Shaping a nanobody against a Streptomyces spherulation-specific family 4 protein

A lone phenylalanine marks the site considered here, sitting on a strand beside a helix rich in arginine. The target is a spherulation-specific family 4 protein from Streptomyces, possibly just one domain of it, and the binder is a nanobody. All structures and binding outcomes below come from computation, and none has been measured.

Target sequence: MSLLVPLYIHPAEDPAAWRLLTSATGLLYGVVLNPGDGPGRSSDPAFVSAACALREAGTRVLGYVDLAYGERPGTDVRDDLDRHREWYGTDGCFLDRAPADAGELRRCRRLVRAARR

Starting nanobody: QVQLVESGGGVVQPGRSLRLSCAASGSTSSIDEMGWYRQAPGKQRELVASIDTKSGTTNYADSVKGRFTISRDNSKNTMYLQMNSLKPEDTAVYYCYAELRLRLGPGIIYIINYWGQGTQVTVSS

A model of the two together, with the target as the first chain:
């Protein structure tokens, strides 16, 4: 059995929790990073270090992205995905508030695929 | 967890063919999409071909349409990329990928990507 962990506490606020995650790598699908409603406006060295430790321990790191039910501009969604990958080395994502409409969901998936480069 | 192992890469002359294989193991019944990416020296990784595991719908990059064919065998554990009429610009490391989509509630989707180690394809005279 594998778990997905949405840990939203800053690494400096609870370093023990983050160390626990790196020691539990065999039980996890991955850890979801959400530095600031997504990747944040700039790279956060504490999250860079925490993500690196998780990846070195073999844990997948996923980036949080809010879709606002399809209301966010595609460029903003793409920027979030790109920043997660570039700053934190994410290999997957957690899509929050995904639209129910098939056409909008297909558009969101297209954005995710484009950012996977 | 899913593990992906590629095979079939090599060095061939222009105009020849190669067939890549990707063997999947682990929790393979959960895979929603499989496919191939490639990365040439100095370039970003790009999608080559994909296949939806439920519908069988395929997609191809424009640069390979009509020359490459993606398929899965009946066991659903192995995916293939038949590459015909190879050109020097097809030279790249080819990566198998698999994508899982986990719906844990209304409006919540986890997308989890798995990658193979890559196999080199070189098209050169």
């Amino acid at each position: 059995m594998s778990l997905l962990v949405p840990l939203y506490i800053h690494p400096a606020e609870d370093p023990a929790a983050w160390r626990l995650l790196t020691s539990a790598t065999g039980l996890l699908y991955g850890v979801v990073l959400n530095p600031g409603d997504g990747p944040g406006r700039s790279s956060d060295p504490a999250f860079v270090s925490a993500a690196c430790a998780l990846r070195e321990a073999g844990t997948r790191v996923l980036g949080y992205v809010d879709l606002a039910y399809g209301e966010r501009p595609g460029t903003d969604v793409r920027d979030d995905l790109d920043r997660h990958r570039e700053w934190y080395g994410t290999d997957g994502c957690f899509l929050d508030r995904a639209p129910a409409d098939a056409g909008e969901l297909r558009r969101c998936r297209r954005l995710v695929r484009a950012a996977r480069r | 967890q899913v593990q992906l192992v590629e095979s079939g890469g090599g060095v061939v002359q222009p105009g020849r063919s190669l067939r890549l294989s990707c063997a999947a193991s682990g929790s393979t019944s959960s895979i929603d999409e499989m496919g191939w990416y490639r990365q040439a020296p100095g370039k970003q990784r790009e999608l080559v071909a994909s296949i939806d595991t439920k519908s069988g719908t395929t997609n191809y990059a424009d640069s390979v349409k009509g020359r490459f064919t993606i398929s899965r065998d009946n066991s659903k554990n192995t995916m293939y990329l038949q590459m015909n009429s190879l050109k020097p610009e097809d030279t790249a490391v080819y990566y198998c990928y698999a994508e899982l989509r986990l719906r844990l509630g209304p409006g919540i989707i986890y997308i989890i990507n798995y990658w193979g180690q890559g196999t080199q394809v070189t098209v050169s005279s």

Numbering runs sequentially along each chain, without an antibody scheme. At the start, the nanobody's CDR3 loop pairs its backbone with the target strand bearing Phe94, while its Glu33 and Glu99 form salt bridges with the target's helical Arg113 and neighboring Arg116. Each candidate alters the nanobody and is compared with the baseline, the best design so far.

The first candidate, Y110V in CDR3, comes out ahead in the prediction. Valine packs against target Leu4 and Phe94, just as tyrosine did, so the contact partners do not explain the gain. A compact, beta-branched side chain may simply suit this paired strand better. Val110 enters the baseline.

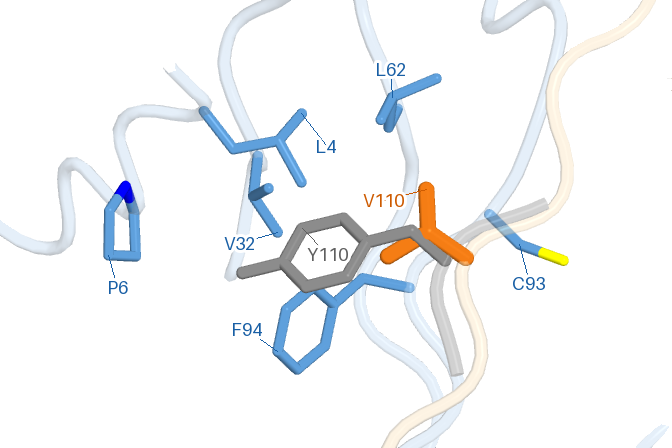
Y110V near target Leu4, Leu62 and Phe94, with the old side chain gray, the new one orange and target residues blue. Dashes in these pictures mark polar contacts in a single prediction; only those that persist from model to model count as bonds in the text.

E99N+I112V+N113S, all in CDR3, comes out behind in the prediction. Nanobody position 99 trades its salt bridge with target Arg116 for a hydrogen bond. Val112 still rests on target Tyr29 and Arg60, and Ser113 keeps the backbone pairing with target Asp91, loses the packing there and hydrogen-bonds to Arg116. Framework Gln44 also releases target Arg117. No one change can be blamed.

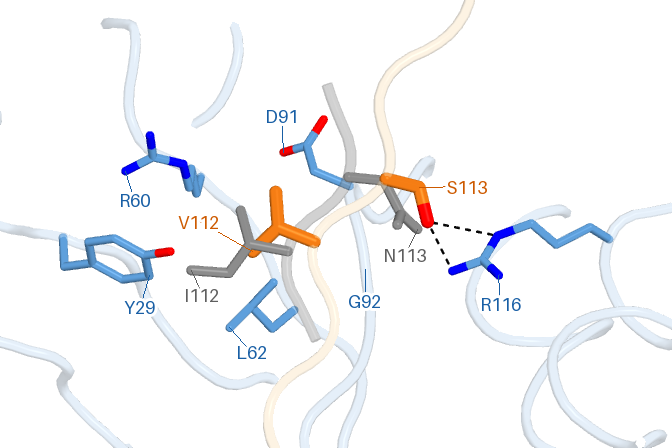
I112V and N113S near target Tyr29, Arg60, Asp91 and Arg116.

With T28I, the prediction stays about level. Neither side chain makes a lasting contact from this CDR1 position, and the baseline keeps threonine.

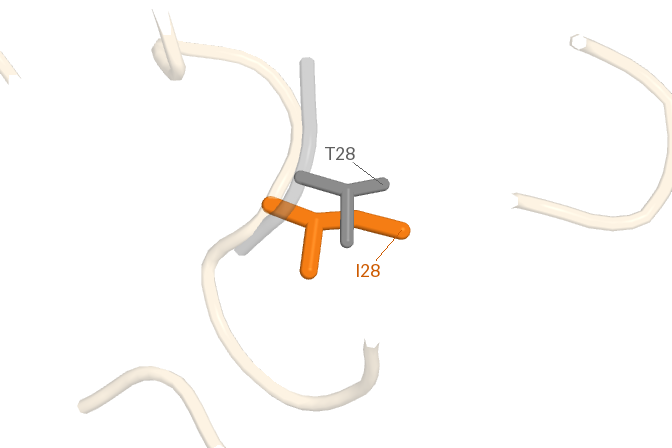
T28I, with no target residue close enough to draw.

V110R+I111W+I112M falls far behind in the prediction. The baseline's three CDR3 residues cover target Leu4, Phe94, Cys93, Val112, Tyr29 and Arg60, but the candidate has no reliable modelled placement. Added bulk and a charge on this largely nonpolar patch plausibly disrupt the pairing.

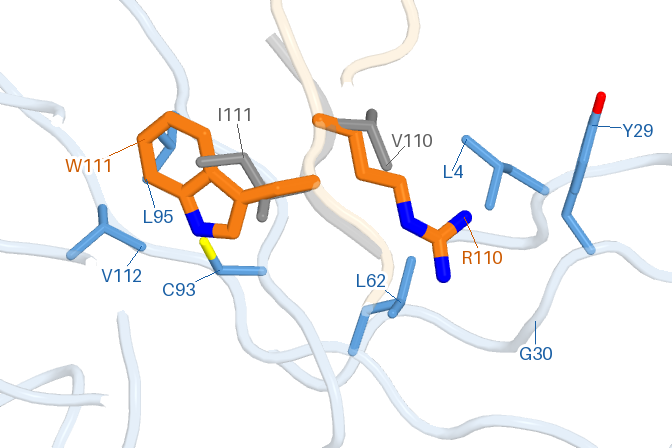
I111W and V110R laid onto the earlier design's pose, near target Leu4, Cys93, Leu95 and Val112.

Y97W, at the base of CDR3, makes little difference to the prediction. Tryptophan preserves the packing on target Arg116 but drops tyrosine's hydrogen bond, suggesting that the ring matters more than the hydroxyl. The baseline retains tyrosine.

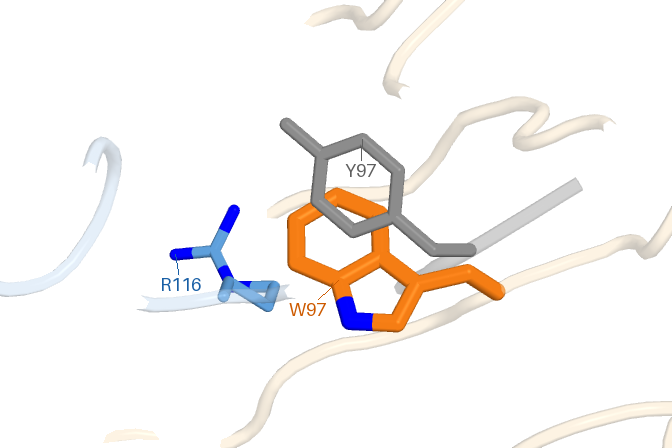
Y97W beside target Arg116.

L104I likewise draws level and is set aside. In CDR3, leucine only grazes target Leu4, and isoleucine brushes Leu4 and Phe94 just as lightly.

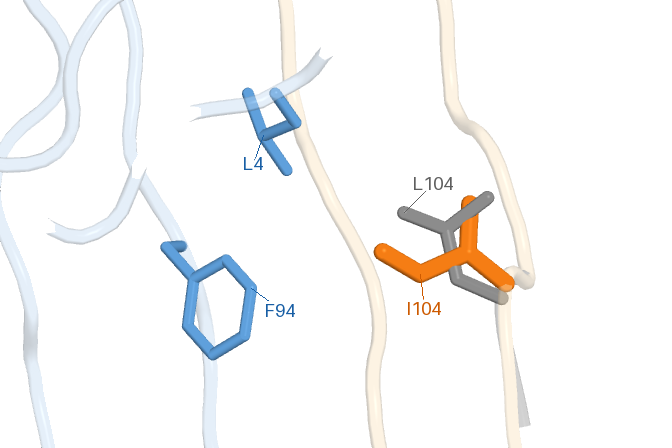
L104I near target Leu4 and Phe94.

The prediction puts E99Y+L102D+N113S behind the baseline. Nanobody Tyr99 lies against target Arg116 in place of a salt bridge, and Asp102 replaces packing on target Tyr29 with a hydrogen bond. Ser113 again loses packing on target Asp91 while bonding to Arg116. Both serine-bearing candidates trail, though each also alters Glu99, so the cause stays open.

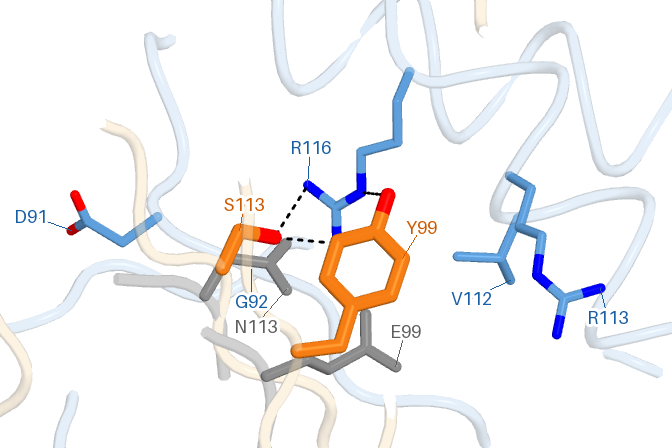
N113S and E99Y near target Asp91, Arg113 and Arg116.

E33W+G107L+I109F comes out far behind in the prediction. In CDR1, Trp33 packs on target Arg113 but forfeits salt bridges to Arg113 and Arg116. In CDR3, Leu107 adds packing on target Tyr69 and Arg97, and Phe109 reaches target Leu105, both keeping their backbone bonds. The extra packing may not repay the lost charge pairing, or the loop may need glycine's flexibility.

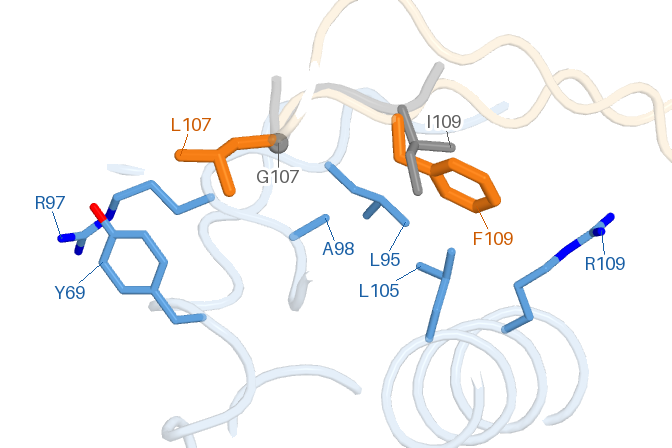
I109F and G107L near target Tyr69, Leu95, Arg97 and Leu105.

D52Y+R101Y+N113E comes out ahead in the prediction. In CDR2, Tyr52 hydrogen-bonds to target Arg113, where aspartate had no stable partner. Nanobody Arg101 had placed a positive charge near target Arg109 and Arg113, whereas Tyr101 packs on Arg109 without that repulsion. Glu113 keeps the backbone pairing with target Asp91 and adds salt bridges to Arg85 and Arg116. Each change suits a positively charged surface, though none is tested alone. All three join the baseline.

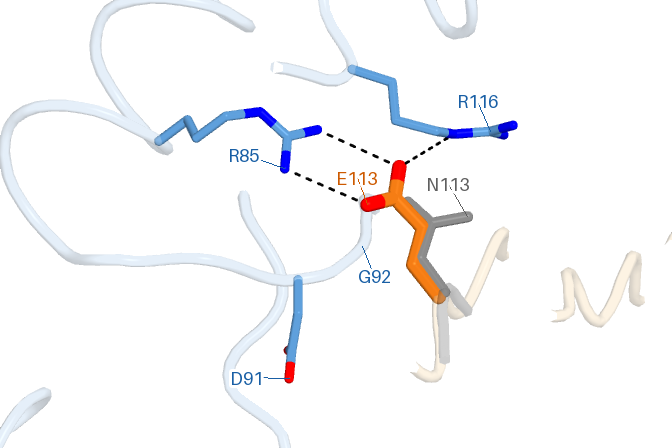
N113E near target Arg85, Asp91 and Arg116.

S55P leaves the prediction essentially where it was. Neither residue holds a contact from this CDR2 position, and serine stays.

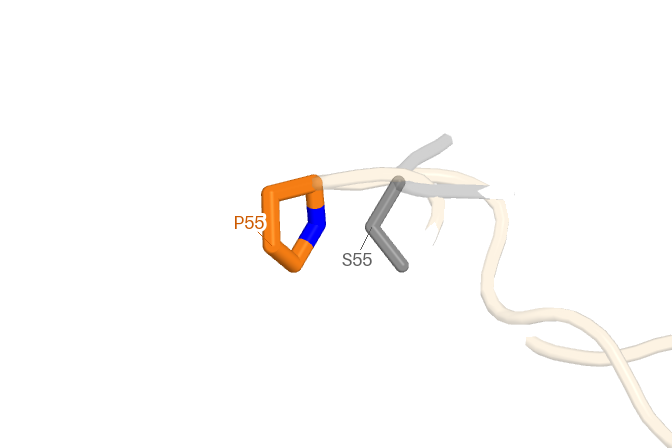
S55P, with no target residue within drawing range.

D32A+E99N+E113A lands far behind in the prediction. Ala32 in CDR1 loses the salt bridge to target Arg109, and Asn99 keeps only a hydrogen bond to target Arg116. Ala113 gives up both salt bridges and the backbone pairing with target Asp91, and the nanobody shifts. Removing three acids together probably leaves the arginines poorly matched.

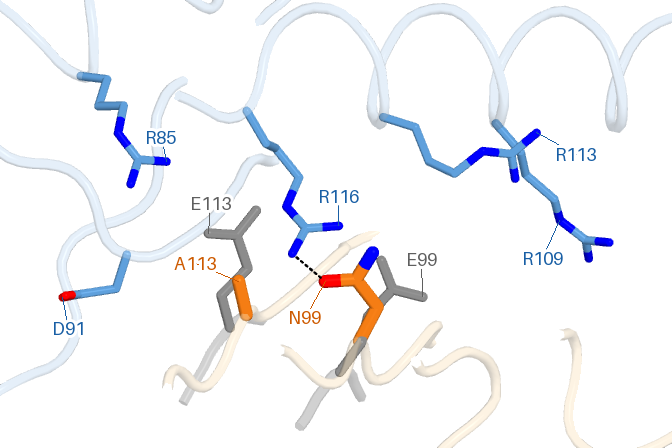
E113A and E99N near target Arg85, Asp91, Arg109 and Arg116.

Y101L+I109Y+I112Y also comes out far behind in the prediction. Nanobody Leu101 still packs on target Arg109. Tyr109 keeps its backbone bond to target Leu95 but loses the packing there, while Tyr112 leaves target Tyr29 and lies against Arg60, Leu62 and Asp91. The two rings may be too large for their places along the strand.

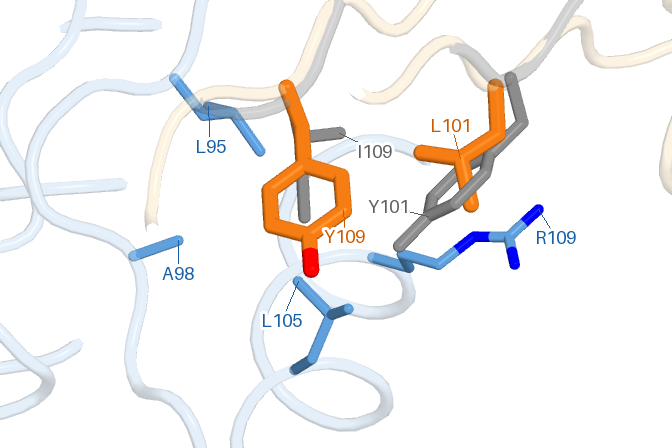
I109Y and Y101L near target Leu95, Ala98, Leu105 and Arg109.

For T53I, the prediction is about even. This CDR2 position has no persistent target contact before or after, and the change is dropped.

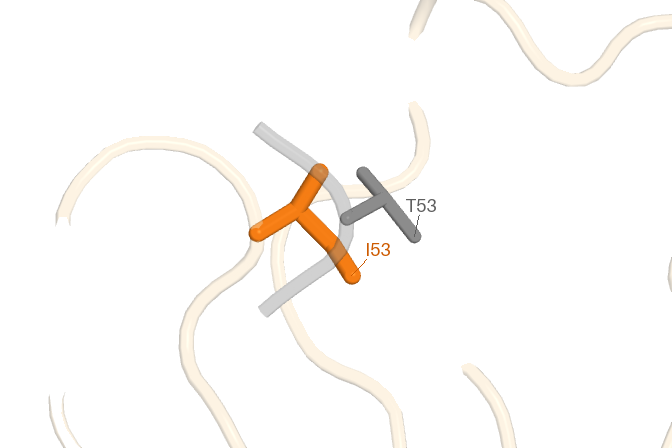
T53I, with no target residue near enough to show.

I109K comes out behind in the prediction. Lysine preserves the backbone bond to target Leu95 and the packing on Leu105, but loses isoleucine's packing on Leu95 and Ala98. This single change suggests that a flexible, charged chain fills the nonpolar space less well.

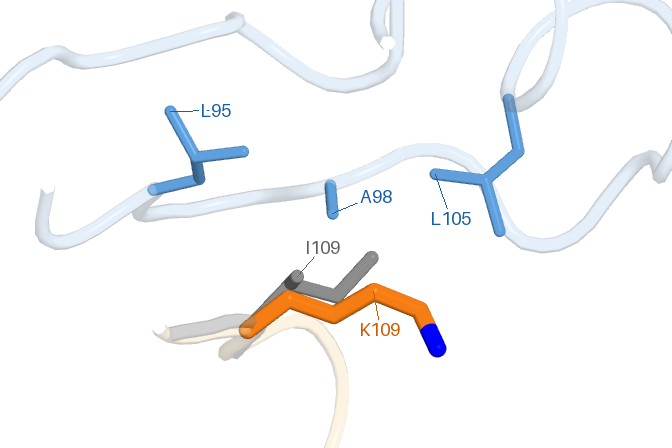
I109K beside target Leu95, Ala98 and Leu105.

S55P+E99L+I112P moves ahead in the prediction. Nanobody Pro55 just brushes target Arg109. Leu99 abandons salt bridges to target Arg109 and Arg116 for light contact with Val112 and Arg116, so those bridges are dispensable here. Pro112 packs on target Tyr29 and Arg60, where isoleucine met Tyr29 and Leu62, and may stiffen the loop. Elsewhere, nanobody Tyr52 and Lys54 gain contacts with target Arg109, and framework Leu47 with Arg117. S55P alone was neutral, which points toward the other changes or the combination. All three are carried forward.

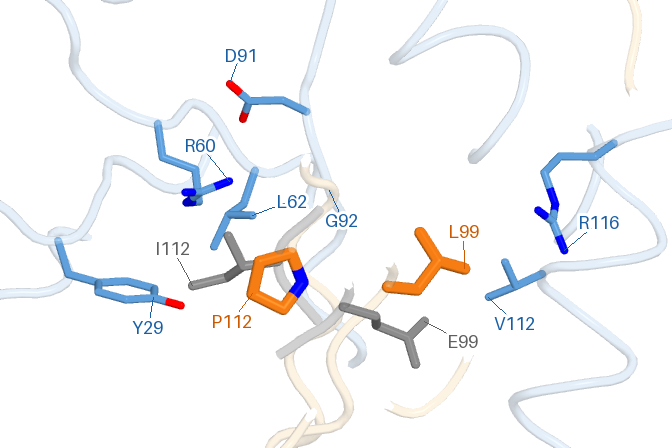
I112P and E99L near target Tyr29, Arg60, Val112 and Arg116.

Y52D+V110Y+E113N, restoring three starting residues, comes out far behind in the prediction. Asp52 forms a salt bridge with target Arg109 but loses tyrosine's hold on Arg113, and nanobody Asn113 keeps no stable contact. The pose moves and the strand pairing slips by one residue: nanobody Tyr110 leaves target Leu62 and Phe94 to pair with Cys93, formerly the partner of nanobody Ile111. The three replaced residues may jointly hold the alignment.

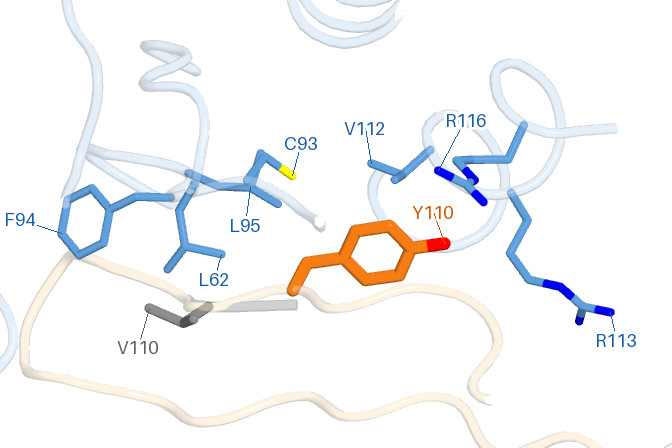
V110Y near target Leu62, Cys93, Phe94 and Val112.

The best design overall therefore carries D52Y+S55P+E99L+R101Y+Y110V+I112P+N113E. It comes out far ahead of the start in the prediction, with a confidently modelled interface.

Final nanobody: QVQLVESGGGVVQPGRSLRLSCAASGSTSSIDEMGWYRQAPGKQRELVASIYTKPGTTNYADSVKGRFTISRDNSKNTMYLQMNSLKPEDTAVYYCYALLYLRLGPGIIVIPEYWGQGTQVTVSS

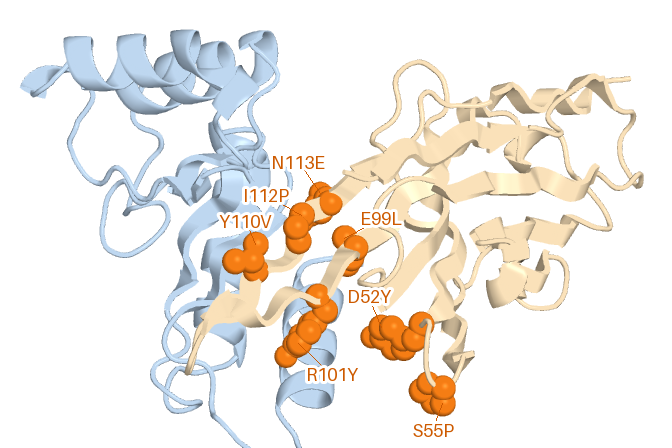
The final complex, with the target pale blue, the nanobody pale orange and side chains that differ from the start as orange spheres.

Against this target, the predictions favor a CDR3 that pairs like a strand, with nanobody Gly107, Ile109, Ile111 and Glu113 bonding to the backbone of target Arg97 and Ala98, Leu95, Cys93 and Asp91, respectively. Its central side chains are best kept compact and nonpolar: isoleucine at 108 and valine at 110 over target Phe94, isoleucine at 109 and 111 against Leu95 and Cys93, and proline at 112 by Tyr29 and Arg60.

Around that strand, the predictions favor acids and aromatic rings facing the target's arginines. Nanobody Asp32 meets target Arg109, Glu33 meets Arg113 and Arg116, and Glu113 meets Arg85, while nanobody tyrosines 37, 52, 97 and 114 lie against arginine side chains. Position 101 appears to suit a neutral ring, and 99 need not be acidic. The things to avoid are large rings or positive charges at nanobody positions 109 to 112, and removing several acids at once. The single changes tried at nanobody positions 28, 53, 55 and 104 offer no clear predicted gain.